# Mutating a minibinder against a Bacteroidota response regulator

Target, a DNA-binding response regulator from Bacteroidota (possibly one domain of it): MKAIDIIIVDDHKIFRDGINSLLANVPQIKIKAVANDADEALLKIFECEPEIVLLDISLPKLNGMEFIPILKNKFPGIKIIILSMHNNPEYIYKAYKLGAKGYLTKQHTDKDELINAITLVSKGENYFNKIISETIVEQFVAEKDLEAKFHSLGMREKEILKLIIEGYSNKEIADKLFVNIRTVETHKTNMLGKLELKNFIEVVKYVIKYNIFE

Starting binder, a 93-residue minibinder: SRRREDLAEAIERIEEIYEEALREYGVDIREWIEELVAAFFAGIPAGRKAFREARKRMTPVERRYLSKVAAALLRFSLDVDLDEQRERRRRRR

The two are predicted to dock like this:
């Protein structure tokens, strides 16, 4: 049986040494290289062609989330497992959307879980524990539901929403669209009803968070 | 432009690597550098193929310096991708 070649990308030596120790007597997994930052990671991946990269999000100089799509573009077929101190659902969902195949928390991952994650991902499966998987499904459904609601807005409502995001007042919006201010207020009320949101602070937050008009 | 600046930095770094190899060890890897650079601009798979073929005919010192050249080229490629990625985020606003 061929060993699963992996690379560890993390700038903390103690953590890298910990992973080396955990996997020392696991012949089905081979650590081909370790890297402290994105530049070293690129070279080692280029040289070694690992199957899996264990990637810390918290790299020096480079956001690890930005690195995920770059790695997948430059090295098609590479599989990425995130190792992170962050268990915030938003970070987990973002990693999943960017194409990570697994997500492990540094503080709760033991040897058996690490081996299982590497093994399943090498077979083409995603590795997210039950709680994380449920979080991803919930966030995906919520994003699609909200996206559909924004899509259901009429043309005038979308015009008004774009101007709200630009920071214009109701009076300024009315002037720009050649309508009276009451018409703007009515459209805003109707929009809140369609989106099932409480106020326009929430509307703006979701538009920005989910890049709705992109 | 930003790509032009990134390229200039990569060229400067590669020249430094070439000069160091020649000064410190008397090894001249200019021809391999030129081949590797040309292959990299055709794409990462071509760059990797050229890198591996060159290493078969190299001493350990020559391989070490070729690896430094590859790192500089990968850094350039990373900077280009990061600049594009960050530009797209700004445009979405």
């Amino acid at each position: 049986m061929k060993a699963i070649d992996i690379i560890i990308v993390d700038d903390h030596k103690i953590f890298r040494d910990g992973i080396n120790s955990l996997l020392a007597n696991v012949p089905q997994i081979k650590i081909k290289a370790v890297a402290n930052d994105a530049d070293e990671a690129l070279l080692k991946i280029f040289e070694c062609e690992p199957e899996i990269v264990l990637l810390d999000i918290s790299l020096p100089k480079l956001n690890g989330m930005e690195f995920i799509p770059i790695l997948k573009n430059k090295f098609p077929g590479i599989k990425i497992i995130i190792l992170s101190m962050h268990n915030n659902p938003e970070y987990i969902y973002k990693a999943y959307k960017l194409g990570a195949k697994g997500y492990l928390t540094k503080q709760h991952t033991d040897k058996d879980e690490l081996i299982n994650a590497i093994t399943l991902v090498s077979k083409g499966e995603n590795y997210f524990n039950k709680i994380i998987s449920e979080t991803i499904v919930e966030q995906f459904v919520a994003e699609k539901d909200l996206e559909a609601k924004f899509h259901s807005l009429g043309m005038r409502e979308k015009e008004i929403l774009k101007l709200i995001i630009e920071g214009y007042s109701n009076k300024e919006i009315a002037d720009k669209l050649f309508v009276n201010i009451r018409t703007v207020e009515t459209h805003k009320t109707n929009m809140l009803g369609k989106l099932e949101l409480k106020n326009f602070i929430e509307v703006v937050k979701y538009v920005i968070k989910y890049n709705i008009f992109e | 432009s930003r790509r032009r600046e990134d390229l200039a930095e990569a060229i400067e770094r590669i020249e430094e690597i070439y000069e160091e190899a020649l000064r410190e060890y008397g090894v001249d890897i200019r021809e391999w550098i030129e081949e590797l650079v040309a292959a990299f601009f055709a794409g990462i798979p071509a760059g990797r193929k050229a890198f591996r073929e060159a290493r078969k005919r190299m001493t350990p010192v020559e391989r070490r310096y070729l690896s430094k050249v590859a790192a500089a080229l990968l850094r350039f490629s990373l900077d280009v991708d990061l600049d594009e990625q960050r530009e797209r985020r700004r445009r979405r606003r």

The site on the target includes two helical stretches, one carrying D39, L42, L43, F46 and E47, the other E66, P69, I70, N73 and K74. Loops add E49, L62 and F75. The binder faces this mix of nonpolar and charged side chains mainly with helices 3 and 4.

Every structure and outcome here is computed, and none is measured. Each round mutates the best design so far, called the reference, and is compared with it.

## Round 1: R48→Q

Binder R48, in helix 3, hydrogen-bonds to the backbone of target F46, lies against target F46, E49 and F75, and forms a salt bridge with that E49. What happens with a shorter, neutral glutamine?

Prediction: The variant outperforms the start in silico by a wide margin and becomes the reference. Q48 keeps the hydrogen bond and packing but gives up the salt bridge. Binder I44 gains target K74 and binder A70 gains target F46, while binder L82 loses its contacts. Glutamine may simply fit better here, though the contacts do not fully explain the gain.

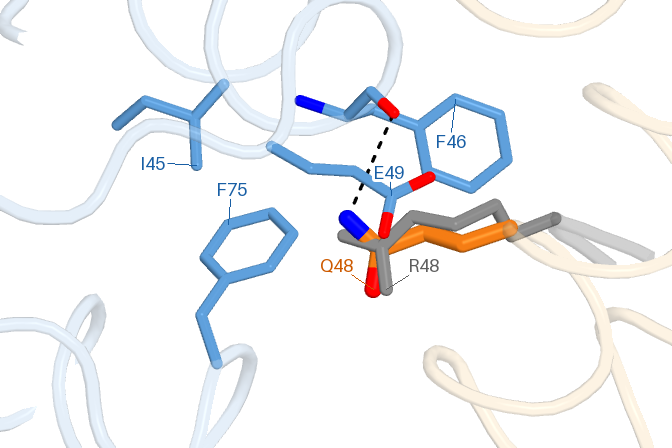
R48→Q beside target I45, F46, E49 and F75, with the old side chain gray, the new one orange and target residues blue. The close-ups each come from a single predicted structure, whose polar contacts are dashed; the text goes by what most predictions agree on, which may be fewer bonds.

## Round 2: Q85→F/R89→T

In binder helix 4, Q85 grazes target E66, P69 and I70, and R89 pairs with target E66. How do an aromatic ring and a threonine fare in their places?

Prediction: The pair comes out far behind and is dropped. Neither new residue holds a contact, and binder S77 loses its hydrogen bonds to target K74. Helix 4 may have shifted, but either mutation could be responsible.

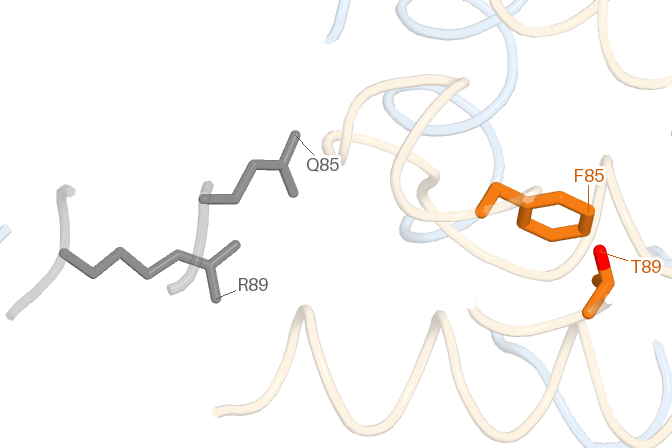
Q85→F/R89→T, with the old binder overlaid on the new pose and no target residue near enough to draw.

## Round 3: G47→A/Q85→M

Binder G47, in helix 3, only brushes target F46, and Q85 makes glancing contact around target E66 and I70. What do alanine and methionine change?

Prediction: This design comes out ahead, and both mutations join the reference. A47 rests against target F46, M85 lies on target E66 and I70, and binder L82 regains target L62 and I70, although binder I44 leaves target F46. Both new side chains plausibly fill gaps, and alanine favors a helix more than glycine does. The credit cannot be divided.

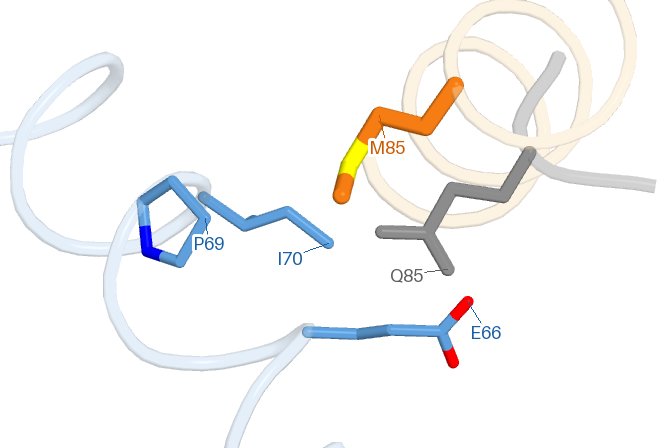
Q85→M with target E66, P69 and I70.

## Round 4: A47→V

Binder A47 sits against the ring of target F46. What follows when its methyl group grows into a branched valine?

Prediction: Valine underperforms badly in silico, so alanine stays. V47 still touches target F46, and the contacts alone do not explain the drop. A likely reading is that branching close to the backbone crowds a tight spot or strains the helix.

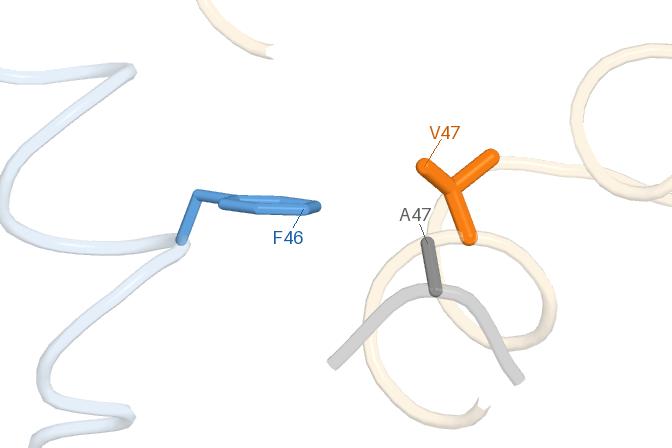
A47→V next to target F46.

## Round 5: L36→F/K49→E/A54→L

Binder L36, in helix 2, skims target F46, while binder K49 and A54, in helix 3, have no lasting target contact. Do two larger side chains and a charge reversal matter?

Prediction: The variant is about level with the reference and is not kept. F36 now meets target F46, but binder E49 and L54 remain off the interface. The extra aromatic contact brings no evident benefit in this combination.

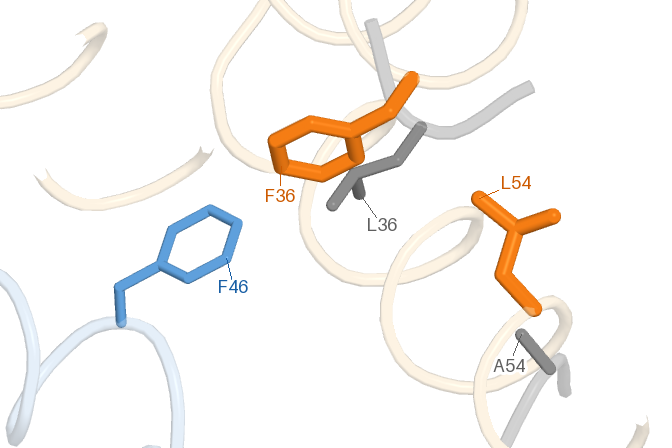
L36→F and A54→L, shown with target F46.

## Round 6: R89→A

Binder R89 forms a salt bridge with target E66 near the end of helix 4. How much changes with alanine there?

Prediction: The result is essentially a tie, and R89 stays. A89 makes no regular contact, so the bridge seems dispensable, as solvent-exposed ion pairs often are. This points toward F85 as the trouble in round 2, although threonine at 89 is not tested alone.

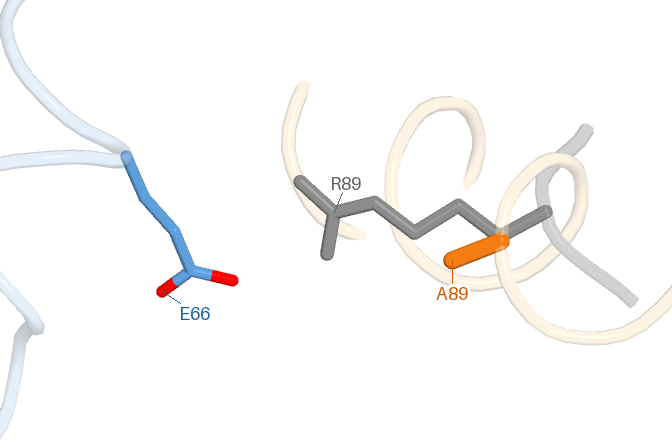
R89→A with target E66.

## Round 7: R92→G

Binder R92, next to last in the chain, pairs with target E214, outside the main site. What if glycine removes the side chain?

Prediction: Little changes in silico, and the reference stands. G92 has no persistent partner on the target. A salt bridge between two chain ends, which are often mobile, probably contributes little.

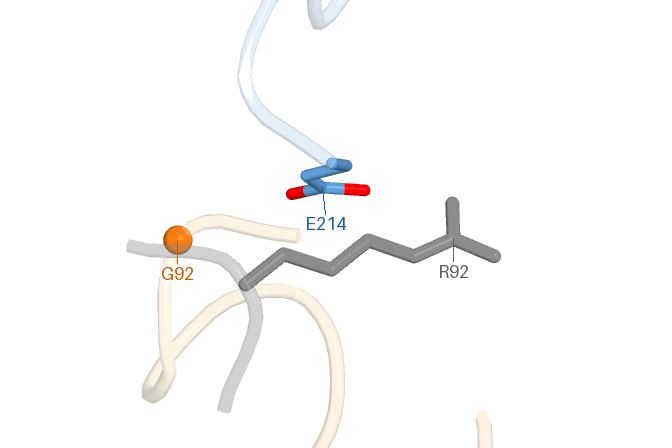
R92→G with target E214.

## Round 8: L36→F/R92→G

Binder L36 lightly touches target F46, and binder R92 bridges to target E214. How do these two mutations behave together?

Prediction: The combination draws even with the reference, and neither is carried forward. F36 again leans on target F46, while G92 just grazes target I208. Since R92→G alone is neutral, the ring at 36 appears to add little.

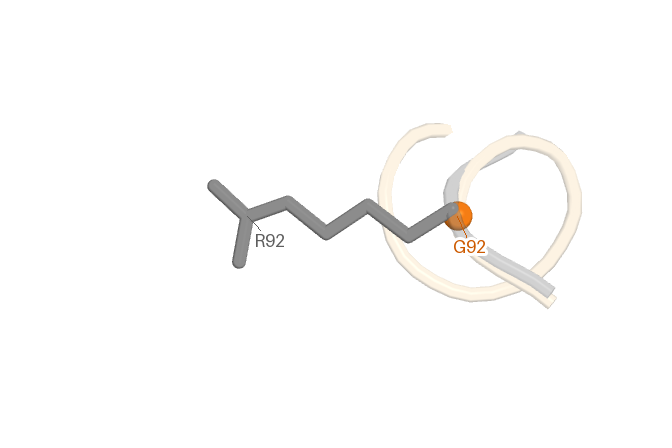
R92→G, with the old binder superimposed on the new pose and no target residue within drawing range.

## Round 9: R52→Y/S67→N/D81→Y

Binder R52, in helix 3, pairs with target E49. In helix 4, binder S67 hydrogen-bonds to target E47, and binder D81 touches target I70 and pairs with target K74. What do two tyrosines and an asparagine do here?

Prediction: The variant falls far behind and is discarded. It cannot be placed reliably on the target, so its contacts cannot be read. Removing both charges while adding bulk may spoil the polar match, but no single mutation can be blamed.

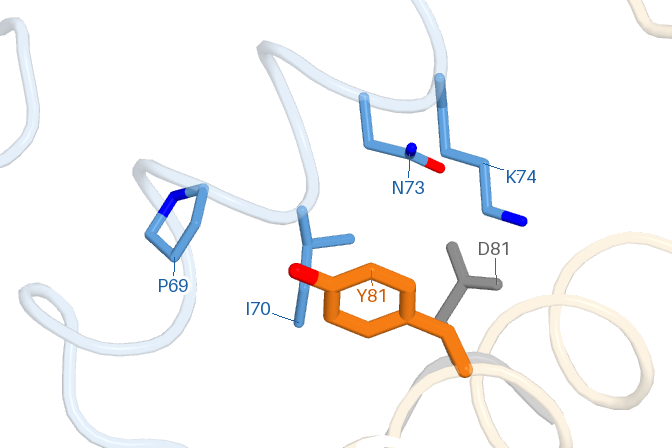
D81→Y near target P69, I70, N73 and K74.

## Round 10: I44→M

Binder I44, in helix 3, rests on target F75. How does an unbranched, more flexible methionine compare?

Prediction: The two designs finish about even, so I44 remains. M44 reaches target F46 and K74 as well as F75. Touching more of the target does not by itself improve the outcome.

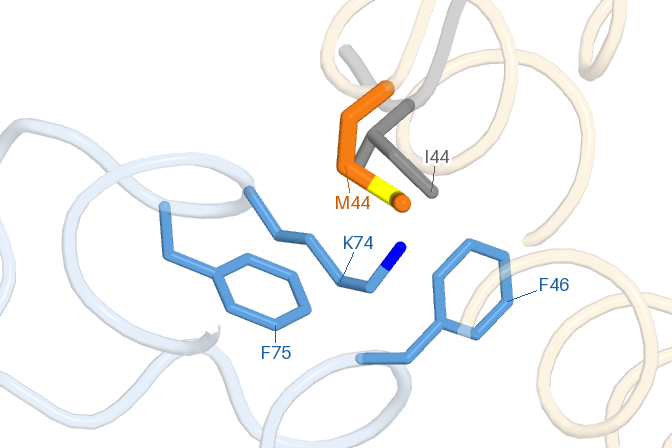
I44→M among target F46, K74 and F75.

## Round 11: A70→I/L74→A/R92→E

In binder helix 4, A70 touches target F46, L74 nestles among target L42, L43 and F46, and R92 pairs with target E214. What comes of moving bulk from 74 to 70 and reversing the charge at 92?

Prediction: This set underperforms heavily in silico and is set aside. I70 touches target L43 and F46, but A74 keeps only target L42, and E92 has no partner. Binder A71 loses target L43, and binder S77 loses its backbone hydrogen bond to target K74. A hollow left by the leucine is a plausible cause, though crowding at 70 or the new charge could contribute.

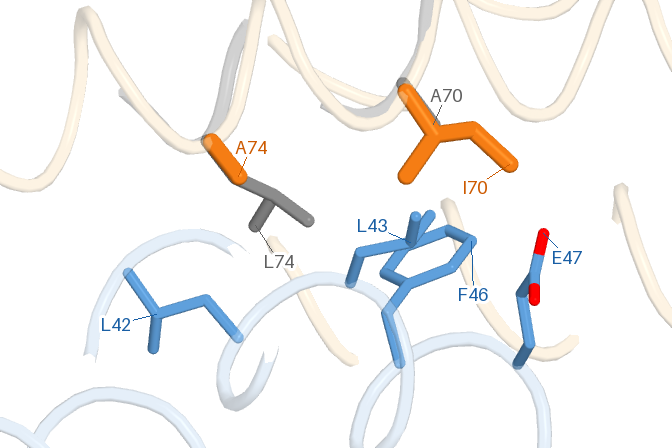
A70→I and L74→A against target L42, L43, F46 and E47.

## Round 12: A47→P/Q48→D/F51→Y

Binder A47, Q48 and F51 all contact target F46 from helix 3. Q48 also hydrogen-bonds to its backbone and touches target E49, while F51 touches target E47. How do proline, aspartate and tyrosine fare?

Prediction: They come out well behind, leaving the reference unchanged. P47 stays on target F46, but D48 and Y51 lose their hold and binder I44 leaves target F75, even as binder R55 finds target E47. Proline may distort the helix, and aspartate may be too short and repelled by target E49. These effects are not separated.

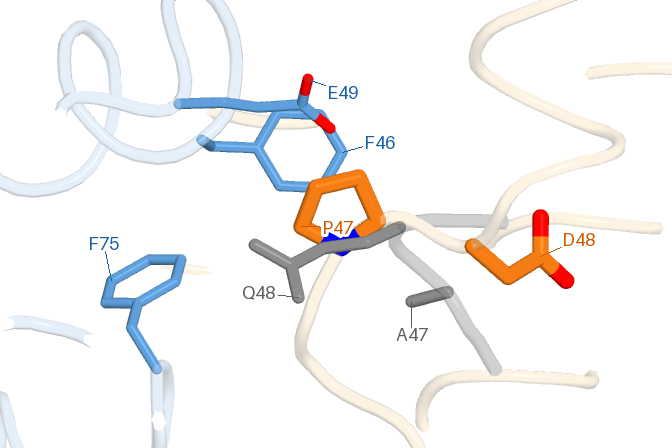
Q48→D and A47→P with target F46, E49 and F75, the old binder overlaid on the new pose.

## Round 13: R52→L/R75→L/L82→M

Binder R52 pairs with target E49. In helix 4, binder R75 pairs with target D39, and binder L82 lies on target L62 and I70. What happens when all three positions are nonpolar?

Prediction: The design trails far behind in silico and is not adopted. No dependable binding arrangement emerges. Leucine cannot complement either acidic partner, which may explain the loss, but the share of each mutation is unknown.

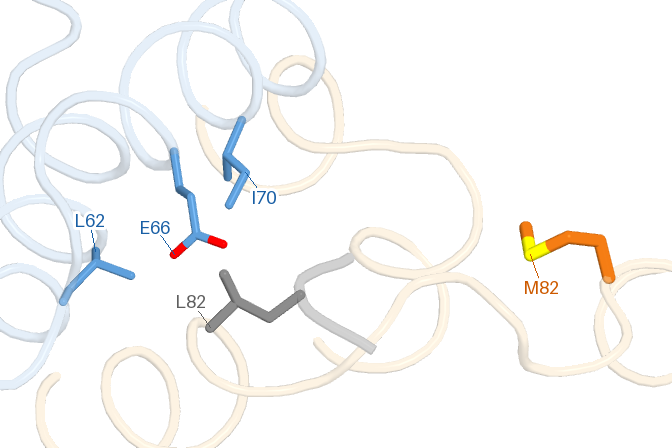
L82→M with target L62, E66 and I70, the variant overlaid on the earlier design's pose.

## Round 14: Q48→K/R75→W

Binder Q48 hydrogen-bonds to the backbone of target F46, and binder R75 forms a salt bridge with target D39. What is the effect of lysine and tryptophan?

Prediction: The reference stays, as this pair underperforms it by a wide margin. The binder's position is again too uncertain to assign contacts. Lysine may not reproduce the amide's fit and tryptophan cannot form a salt bridge, so either could be the cause.

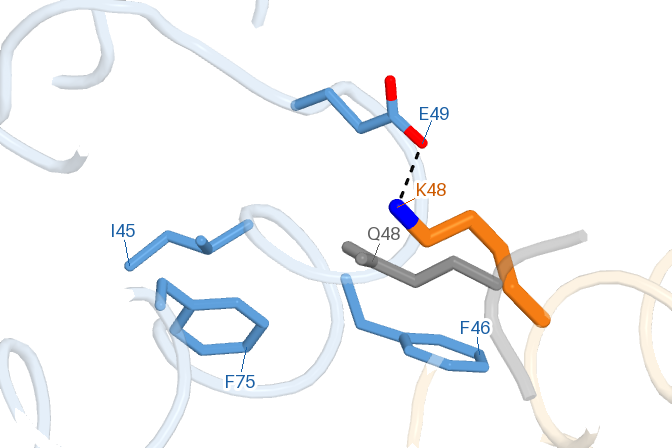
Q48→K near target I45, F46, E49 and F75.

## Round 15: Q48→A

Besides its hydrogen bond, binder Q48 lies along target F46 and E49. What does trimming it to alanine do?

Prediction: Alanine comes out behind, and Q48 is retained. A48 touches only target F46. Binder R52 takes up a hydrogen bond to that residue's backbone and binder I44 gains contact with it, without making up the difference. Glutamine's advantage over arginine therefore seems to involve its reach and amide group as well as its smaller size.

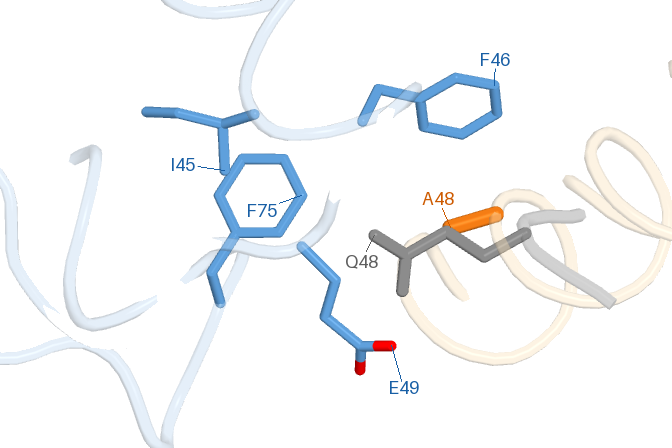
Q48→A with target I45, F46, E49 and F75.

## Round 16: I44→M/F51→Y/D79→L

Binder I44 touches target F75, binder F51 lies against target F46 and E47, and binder D79, in helix 4, has no regular target contact. How does this trio of mutations compare?

Prediction: It outperforms the reference in silico, and all three are carried forward. M44 spans target F46, K74 and F75. Y51 keeps the ring's packing and adds a hydrogen bond to target E47, while L79 stays off the interface. Because I44→M alone is neutral, the new hydroxyl is an appealing explanation, but L79 or the combination could matter. Tyrosine's lost contacts in round 12 probably reflect the mutations beside it.

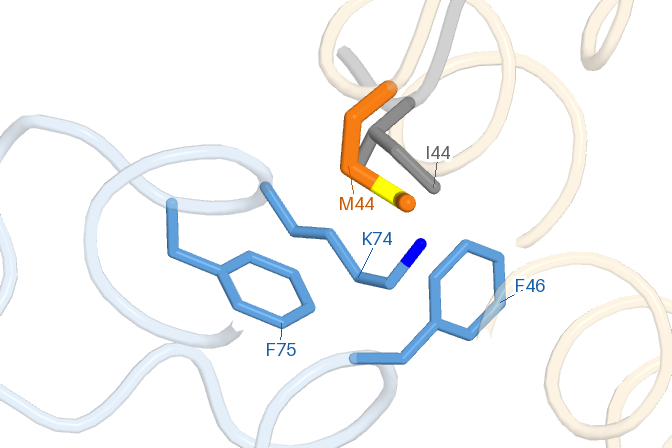
I44→M beside target F46, K74 and F75.

## Round 17: Q48→R/Y51→F/D81→E

Binder Q48 hydrogen-bonds to the backbone of target F46, binder Y51 hydrogen-bonds to target E47, and binder D81 touches target I70 and pairs with target K74. What results from restoring two starting residues and lengthening the acid?

Prediction: The variant comes out behind and is not kept. R48 hydrogen-bonds to the backbones of target I45 and F46, and E81 keeps its salt bridge while adding a hydrogen bond to target N73. However, F51 cannot hydrogen-bond to target E47, and binder S77 loses its backbone bond to target K74. The result agrees with rounds 1 and 16 but leaves E81's own effect unknown.

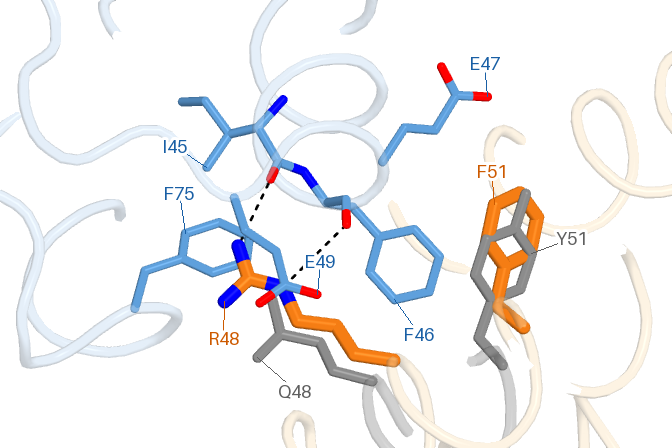
Q48→R and Y51→F with target I45, F46, E47, E49 and F75.

## Round 18: R75→F

Binder R75 forms a salt bridge with target D39. How does phenylalanine do in its place?

Prediction: This single mutation underperforms sharply in silico, so R75 stays. The new ring lies against target D39 without balancing its charge, and a bridge from binder R92 to target E214 does not compensate. The charge pair at 75 probably matters, and its removal may also account for much of rounds 13 and 14.

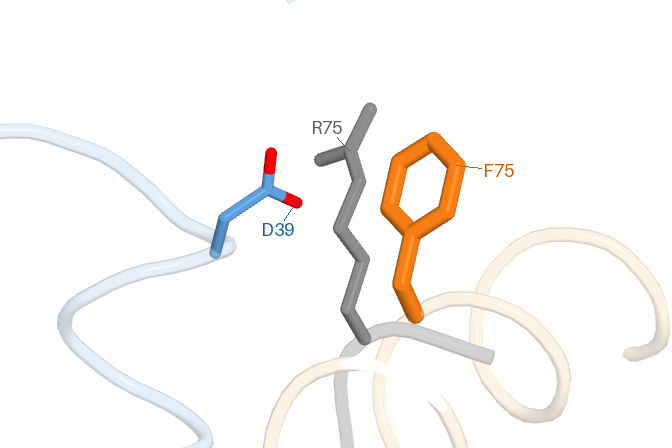
R75→F next to target D39.

## The resulting design

The best design overall comes from round 16 and carries I44→M/G47→A/R48→Q/F51→Y/D79→L/Q85→M. It comes out far ahead of the start in the prediction, with a confidently modelled interface.

Final binder: SRRREDLAEAIERIEEIYEEALREYGVDIREWIEELVAAFFAGMPAAQKAYREARKRMTPVERRYLSKVAAALLRFSLLVDLDEMRERRRRRR

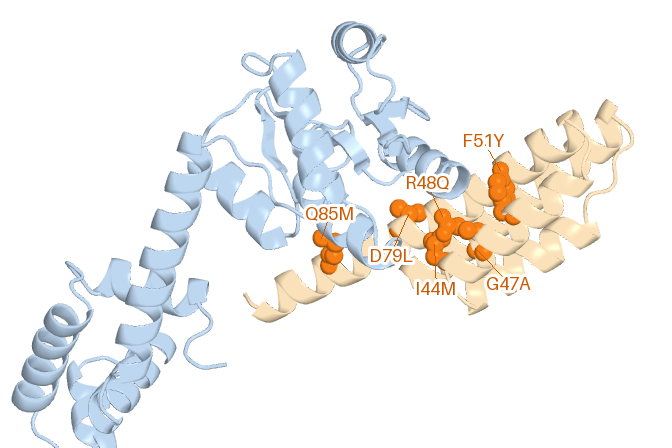
The whole final complex, with the target pale blue, the binder pale orange and side chains that differ from the start as orange spheres.

## What the predictions favor for this target

The modelled interface centers on target F46, surrounded by binder F40, M44, A47, Q48, Y51, A70 and L74. Single mutations give the firmest guidance. Binder position 48 favors glutamine, which hydrogen-bonds to the target backbone, over arginine or alanine. Position 47 favors a small alanine over valine, and position 75 favors arginine opposite target D39.

Grouped mutations support a more tentative picture. The predictions favor tyrosine at binder 51 facing target E47, leucine at 74 against target L42 and L43, and flexible methionine rather than phenylalanine at 85. Binder L78 and L82 cover the nonpolar surface around target I70. Binder R52, S67, S77 and D81 supply polar partners for target E49, E47 and K74, though none is tested alone.

Binder position 44 accepts isoleucine or methionine, and the salt bridges from 89 and 92 each appear optional. The changes to avoid are branching or proline at 47, replacing the amide at 48, putting a nonpolar residue at 75, and stripping several of the polar partners at once.